# A nanobody against 5-hydroxyisourate hydrolase

Target, 5-hydroxyisourate hydrolase: MGLSTHVLDTMHGGPAAGMEVALFTTEGDAATLVRRFTLNADGRSDGPLYDNSTLKTGTYRLVFDVAGYFKARGVALPEPNFLNKVSLDFGVAHADQHYHVPLLVSPWSYSTYRGS

Starting nanobody, numbered sequentially along the chain: EVQLLESGGGLVQPGGSLRLSCAASGFKVSDSFMSWVRQAPGKGPEWVSGIINDGGKTYYADSVQGRFTISRDNSKNTLYLQMNSLRAEDTAVYYCARFDFSGSSSSSLWGLFGSRGQGTLVTVSS

Structure prediction before any mutation:
Amino acid sequence: MGLSTHVLDTMHGGPAAGMEVALFTTEGDAATLVRRFTLNADGRSDGPLYDNSTLKTGTYRLVFDVAGYFKARGVALPEPNFLNKVSLDFGVAHADQHYHVPLLVSPWSYSTYRGS
Amino acid sequence: EVQLLESGGGLVQPGGSLRLSCAASGFKVSDSFMSWVRQAPGKGPEWVSGIINDGGKTYYADSVQGRFTISRDNSKNTLYLQMNSLRAEDTAVYYCARFDFSGSSSSSLWGLFGSRGQGTLVTVSS
Repeated sequence: MGLSTHVLDTMHGGPAAGMEVALFTTEGDAATLVRRFTLNADGRSDGPLYDNSTLKTGTYRLVFDVAGYFKARGVALPEPNFLNKVSLDFGVAHADQHYHVPLLVSPWSYSTYRGS
Repeated sequence: EVQLLESGGGLVQPGGSLRLSCAASGFKVSDSFMSWVRQAPGKGPEWVSGIINDGGKTYYADSVQGRFTISRDNSKNTLYLQMNSLRAEDTAVYYCARFDFSGSSSSSLWGLFGSRGQGTLVTVSS
């Protein structure tokens, strides 16, 4: 409950285990780091990114180290990689709801949506 | 309650075709990244294909690219997988799966897909 993410590596068809992720709160152009974490073997954080009682209305950013992940997998890609870090800016309008922010990613494209 | 019901599996010769269906209830297939995941006997799960909730962009594993086509019919709340040019290595139980936050912890691909059906068996054999 609170805020969560998970990542499907669409090139290899599996969880993006080991990808580095950073979570920020944002205000205008400013961002304040909340935490960094590494995706586990299921392609998820090990727990909720916020406690049920600590998620607040506001704006947030998740930053995924996509290039670092594919490089660690040994993928032979052009230099520089097309995608480097992928940033998702999103809003929480209802702090009493769970927000799931998934990522579908390959070295050349990504997609997100508000998950269930 | 979320339910997914796969059908359309069967025995087919190499080079043949099958069309799998997945009837969904308890949610709209257009609201989630929907996927087909297969599991061969004695193997771990393999993600096969997906279709994103918005815009309908489709994704395929390299092993099926150009042979399989994922689609959905939102009015019937149903996901499809058209499988052409089938090979022996395509033999597996095929699952319709929802990429959702409630995925079970399994240290595998099933950790990404919490909702899935019972599966439908596809056997490709001479």

Every structure and binding outcome here is a computed prediction, not a measurement.

## CDR3 at the target's strands

What happens when the starting binder receives F99E and L109S?

Prediction: The variant ranks higher and becomes the current lead. Binder F99 lay against target H6, L8, P102 and L104, whereas E99 hydrogen-bonds to target H100 and Y113 in a shifted pose. S109 loses leucine's faint contact around target P15. The new polar bonds may help, but this pairing isolates neither mutation.

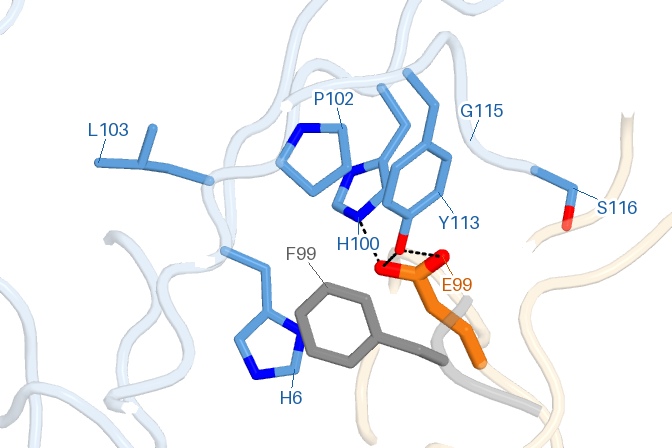
F99E beside target H6, H100 and Y113, with the old side chain gray, the new one orange and target residues blue. Throughout, dashed lines are the polar contacts of just the one model drawn; the description keeps to bonds found in a majority of the models.

## CDR1 and CDR2 around target L104 and Y113

How does Y59W in CDR2 compare with the current lead?

Prediction: It ranks lower and is dropped. Both rings rest on target L104 and S111, and tryptophan adds a hydrogen bond to S111, while binder L112 loses target P15. These contacts do not clearly explain the decline.

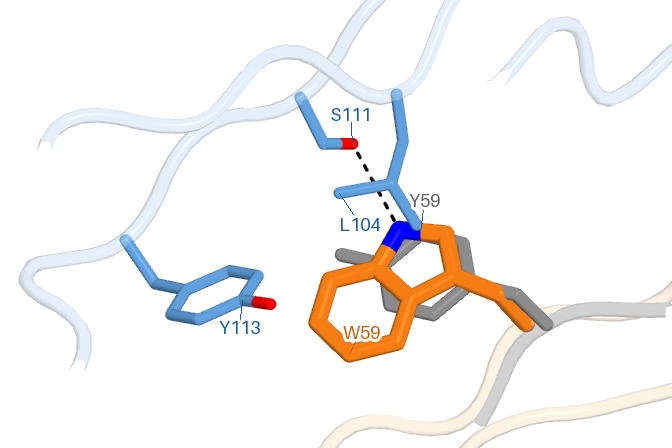
Y59W beside target L104, S111 and Y113.

What follows from combining I52T and Y59K in CDR2?

Prediction: Modeled affinity decreases sharply, and neither mutation is kept. Binder I52 lay against target Y113, and Y59 against target L104 and S111. The variant has no reliable pose, possibly because it weakens both nonpolar contacts.

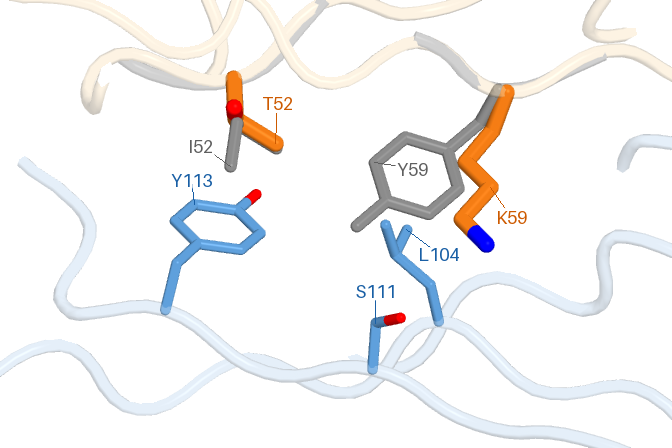
I52T and Y59K laid onto the earlier pose, near target L104, S111 and Y113.

What is the effect of F33R in CDR1?

Prediction: This variant ranks far below the current lead. Binder F33 sat against target Y113, and with arginine the complex cannot be modeled confidently. A flexible, charged chain is probably a poor substitute for contact between rings.

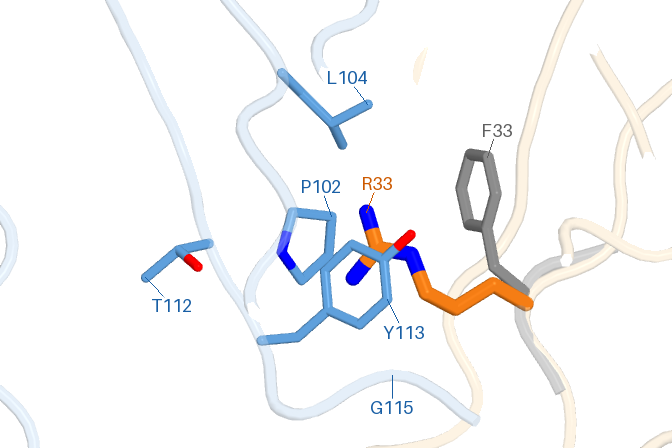
F33R laid onto the earlier pose, near target P102, L104 and Y113.

How does the binder respond to N53D in CDR2?

Prediction: Expected affinity decreases greatly. Binder N53 hydrogen-bonded to the backbone of target R114, and D53 yields no dependable pose. Aspartate is similar in size but charged and unable to donate a hydrogen bond, and either difference could matter.

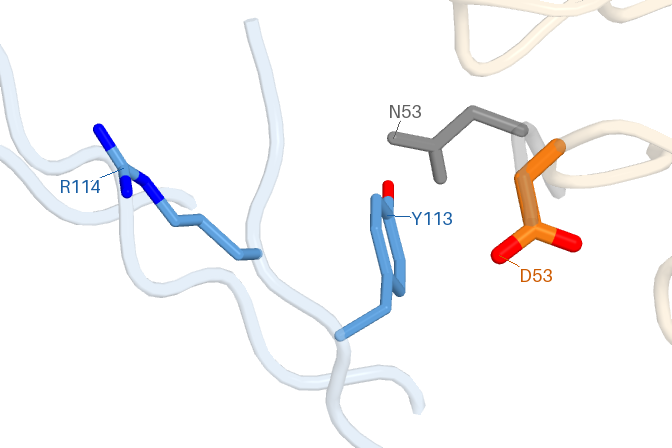
N53D laid onto the earlier pose, near target Y113 and R114.

## CDR3 near target R44 and P15

Where does G111Q place the binder?

Prediction: It ranks about level with the current lead and is not adopted. Binder Q111 retains glycine's hydrogen bond to target R44. That bond uses the binder's backbone, which may explain why the added side chain matters little.

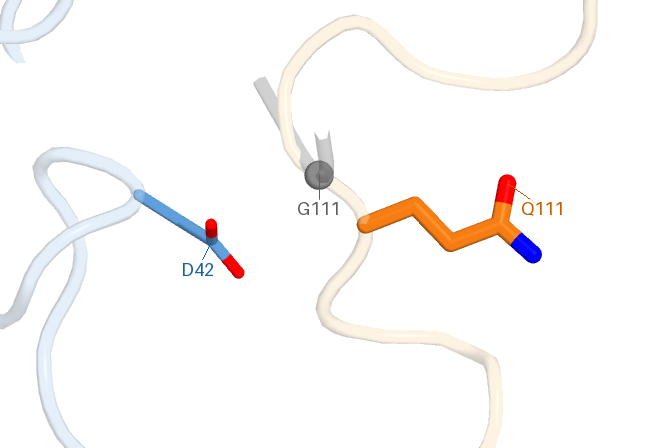
G111Q beside target D42.

And what does G111L do at the same position?

Prediction: Computed affinity is essentially unchanged, so glycine stays. Binder L111 gives up the bond to target R44 and settles against target G14 and P15, while binder L112 loses P15. The gains and losses may cancel.

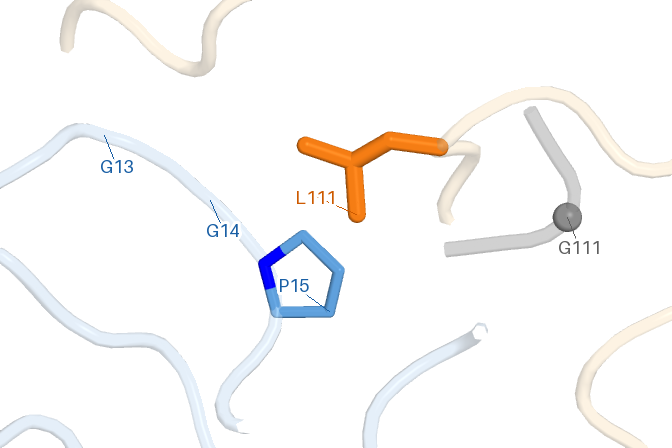
G111L near target G13, G14 and P15, with the old binder laid onto the new pose.

## CDR1 and CDR2 near target S111 and Y113

What happens with Y59K alone?

Prediction: The variant ranks much lower. The binder loses its ring against target L104 and S111, and no trustworthy pose emerges, even with I52 intact. Since tryptophan also falls short, the site seems to prefer tyrosine's particular size and shape.

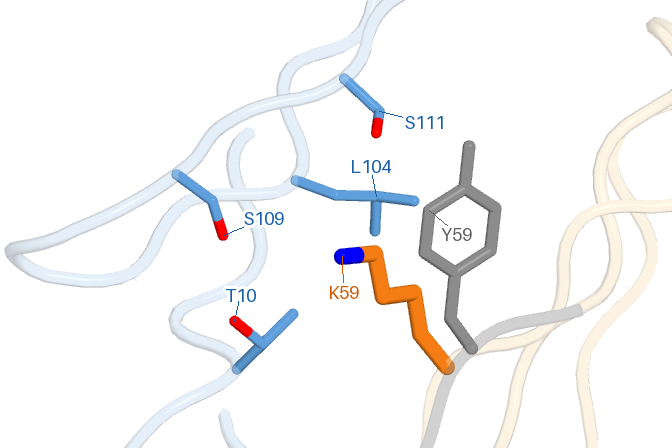
Y59K beside target T10, L104 and S111.

How does F33S fare in CDR1?

Prediction: Modeled affinity decreases steeply. Serine removes the ring that met target Y113 and leaves the binder's placement uncertain. With both a small polar residue and a long charged one ranking poorly, losing phenylalanine is the likely common cause.

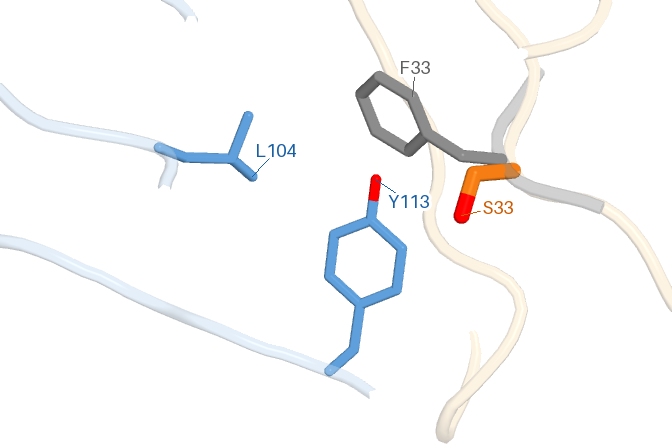
F33S laid onto the earlier pose, near target L104 and Y113.

What does K57S change in CDR2?

Prediction: It ranks lower, and lysine stays. Binder K57 only grazed target S111, and S57 makes no lasting contact. Binder L112 also loses target P15, but G111L tolerates that loss, so the cause remains unclear.

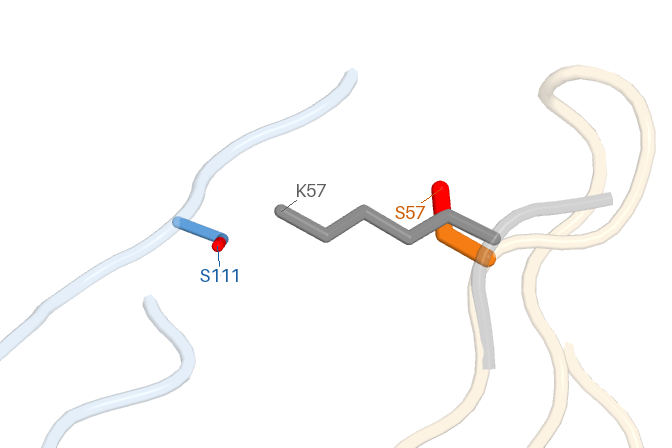
K57S beside target S111.

## Around target H100 and the C-terminus

What is the outcome of E99Q in CDR3?

Prediction: A large decrease in expected affinity follows. Binder E99 hydrogen-bonded to target H100 and Y113, while Q99 gives no convincing pose. Glutamine has nearly the same shape, which suggests that this polar arrangement depends on glutamate's charge or its paired acceptor oxygens.

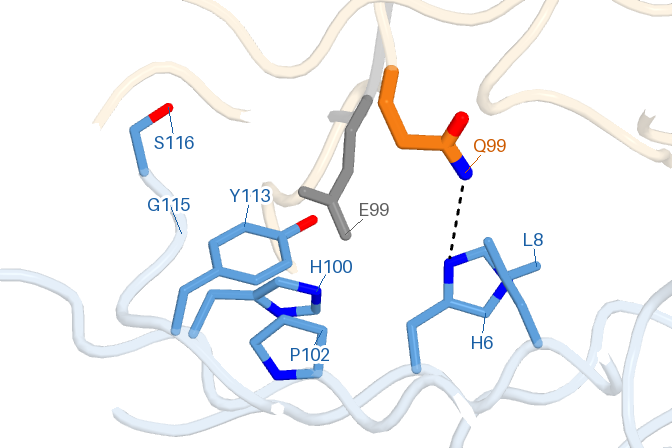
E99Q among target H6, H100, Y113 and S116.

How does S32Y in CDR1 affect the ranking?

Prediction: The variant ranks far higher and becomes the current lead. Binder S32 hardly reached target S116, the last residue of the chain, whereas Y32 lies against it. Binder E99 also gains a hydrogen bond to that residue's backbone. The larger ring plausibly helps hold the target's tail in place.

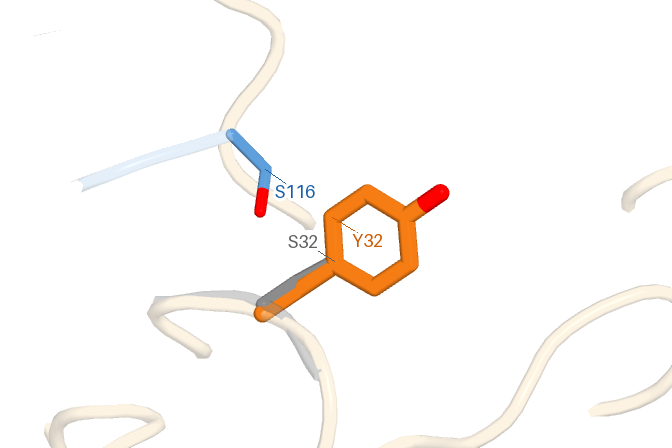
S32Y beside target S116.

What comes of D100L in CDR3?

Prediction: It ranks far lower and is discarded. Binder D100 bonded through its backbone to target R44, while L100 only brushes target H6 and R44. The pose shifts, and although binder F101 finds new contacts, binder D31 and Y32 lose target S116. Aspartate may support the loop shape that keeps these contacts aligned.

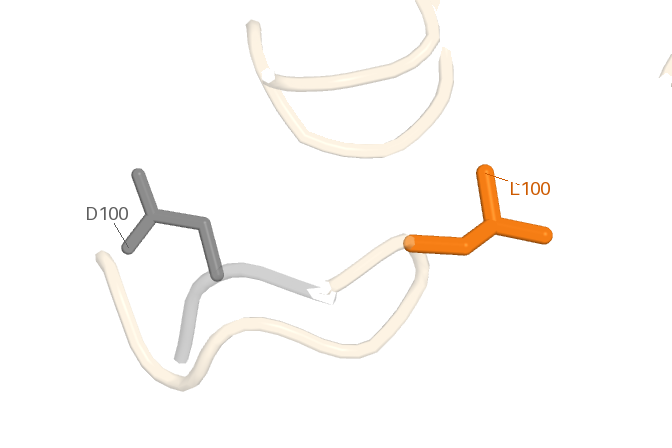
D100L, with the old binder laid onto the new pose.

What about F101L, one position along?

Prediction: Computed affinity decreases, so phenylalanine is retained. Binder F101 pressed against target H98, H100 and S116, with backbone hydrogen bonds to target R44 and S116. Leucine still meets H100 and S116 but loses H98 and both bonds. A broad, flat ring probably spans this histidine pair better.

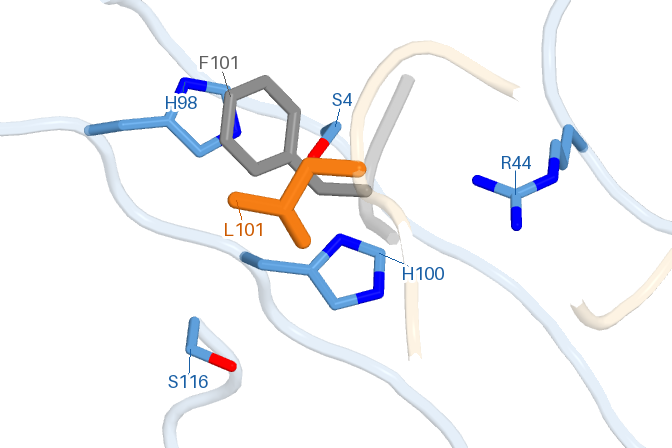
F101L among target R44, H98, H100 and S116.

Where does Y32N in CDR1 rank?

Prediction: It comes in lower than the current lead, which keeps tyrosine. Binder N32 makes only glancing contact with target S116. Binder E99 gains a hydrogen bond to target H6 but loses contacts with target H100 and Y113. Like serine, asparagine seems too small to brace the tail.

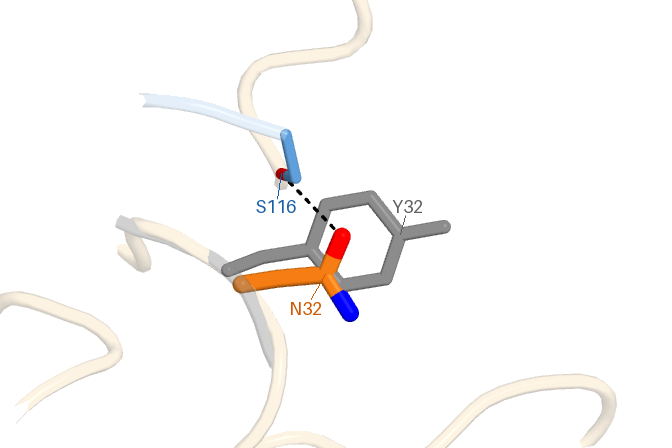
Y32N beside target S116.

## CDR3 along target P15, D42 and R44

What happens when S109L restores the binder's original residue?

Prediction: Modeled affinity increases, making this variant the current lead. Binder S109 had no stable partner, whereas L109 rests on target G14 and P15, a surface suited to a nonpolar chain. Binder S106 and S107 gain hydrogen bonds to target D42, though binder L112 loses one to target R44. This suggests that the earlier gain came from F99E despite L109S.

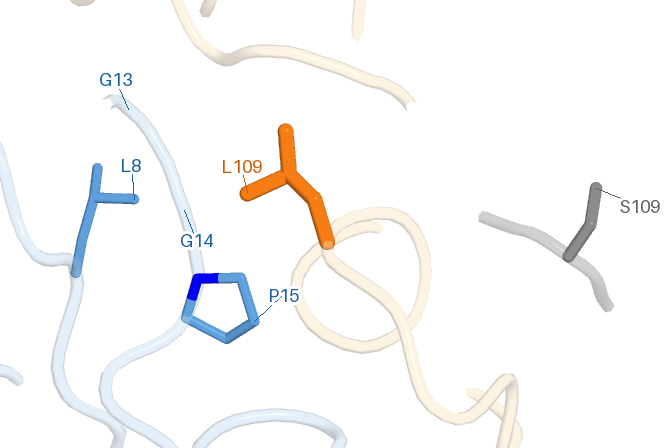
S109L near target L8, G14 and P15, with the old binder laid onto the new pose.

How do F101P and G111A perform together in CDR3?

Prediction: The pair ranks much lower and is not kept. Binder P101 gains a backbone bond to target S4 but loses target H98 and the backbone bond to target S116. Binder A111 keeps its bond to target R44 and adds contact with target D42, while binder E99 and S106 each lose a hydrogen bond. Earlier variants make proline the likelier cause, but neither mutation is tested alone.

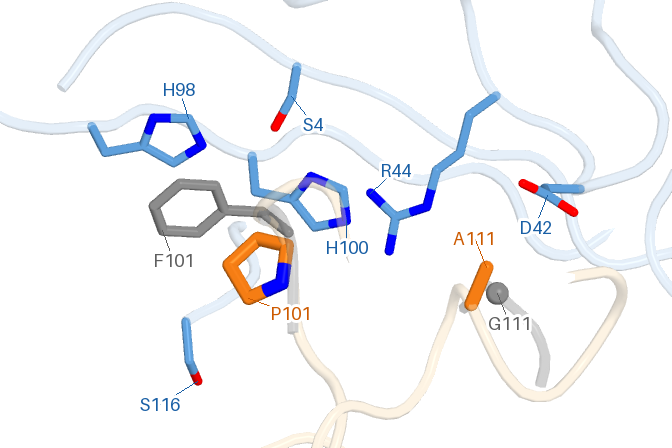
F101P and G111A among target D42, R44, H98, H100 and S116.

## The whole interface

The best design overall carries S32Y and F99E, with L109 restored, and ranks far higher than the start.

Its sequence: EVQLLESGGGLVQPGGSLRLSCAASGFKVSDYFMSWVRQAPGKGPEWVSGIINDGGKTYYADSVQGRFTISRDNSKNTLYLQMNSLRAEDTAVYYCAREDFSGSSSSSLWGLFGSRGQGTLVTVSS

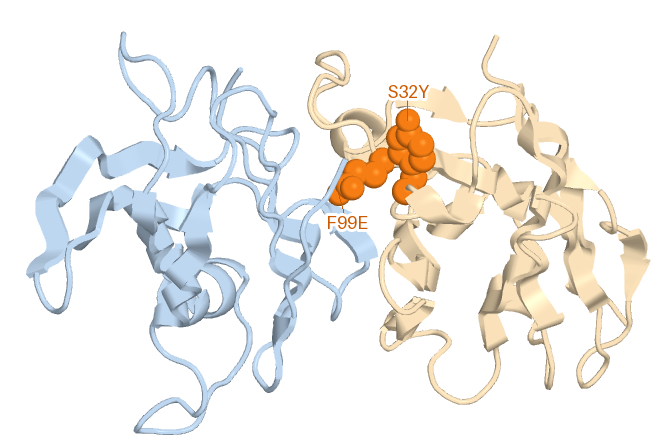
The final complex, with the target pale blue, the binder pale orange and side chains that differ from the start as orange spheres.

The predictions favor a binder that surrounds the target's terminal S116 with aromatic rings at positions 32 and 101 and a glutamate at 99, which also meets target H100 and Y113. Over target L104, S111 and Y113, they favor binder F33 and Y59, with the neutral amide of N53 bonding to the backbone of target R114. Binder I52 and framework W47 add nonpolar contact, though neither is varied alone.

Elsewhere, the models prefer binder D100 beside target R44, leucine at binder 109 against target G14 and P15, and lysine over serine at binder 57. Binder position 111 accepts glutamine or leucine without benefit.

The changes to avoid, by these predictions, are replacing the binder's rings at 32, 33, 59 or 101 with nonaromatic residues, enlarging Y59 to tryptophan, making position 53 acidic, turning E99 into its amide and putting leucine at 100.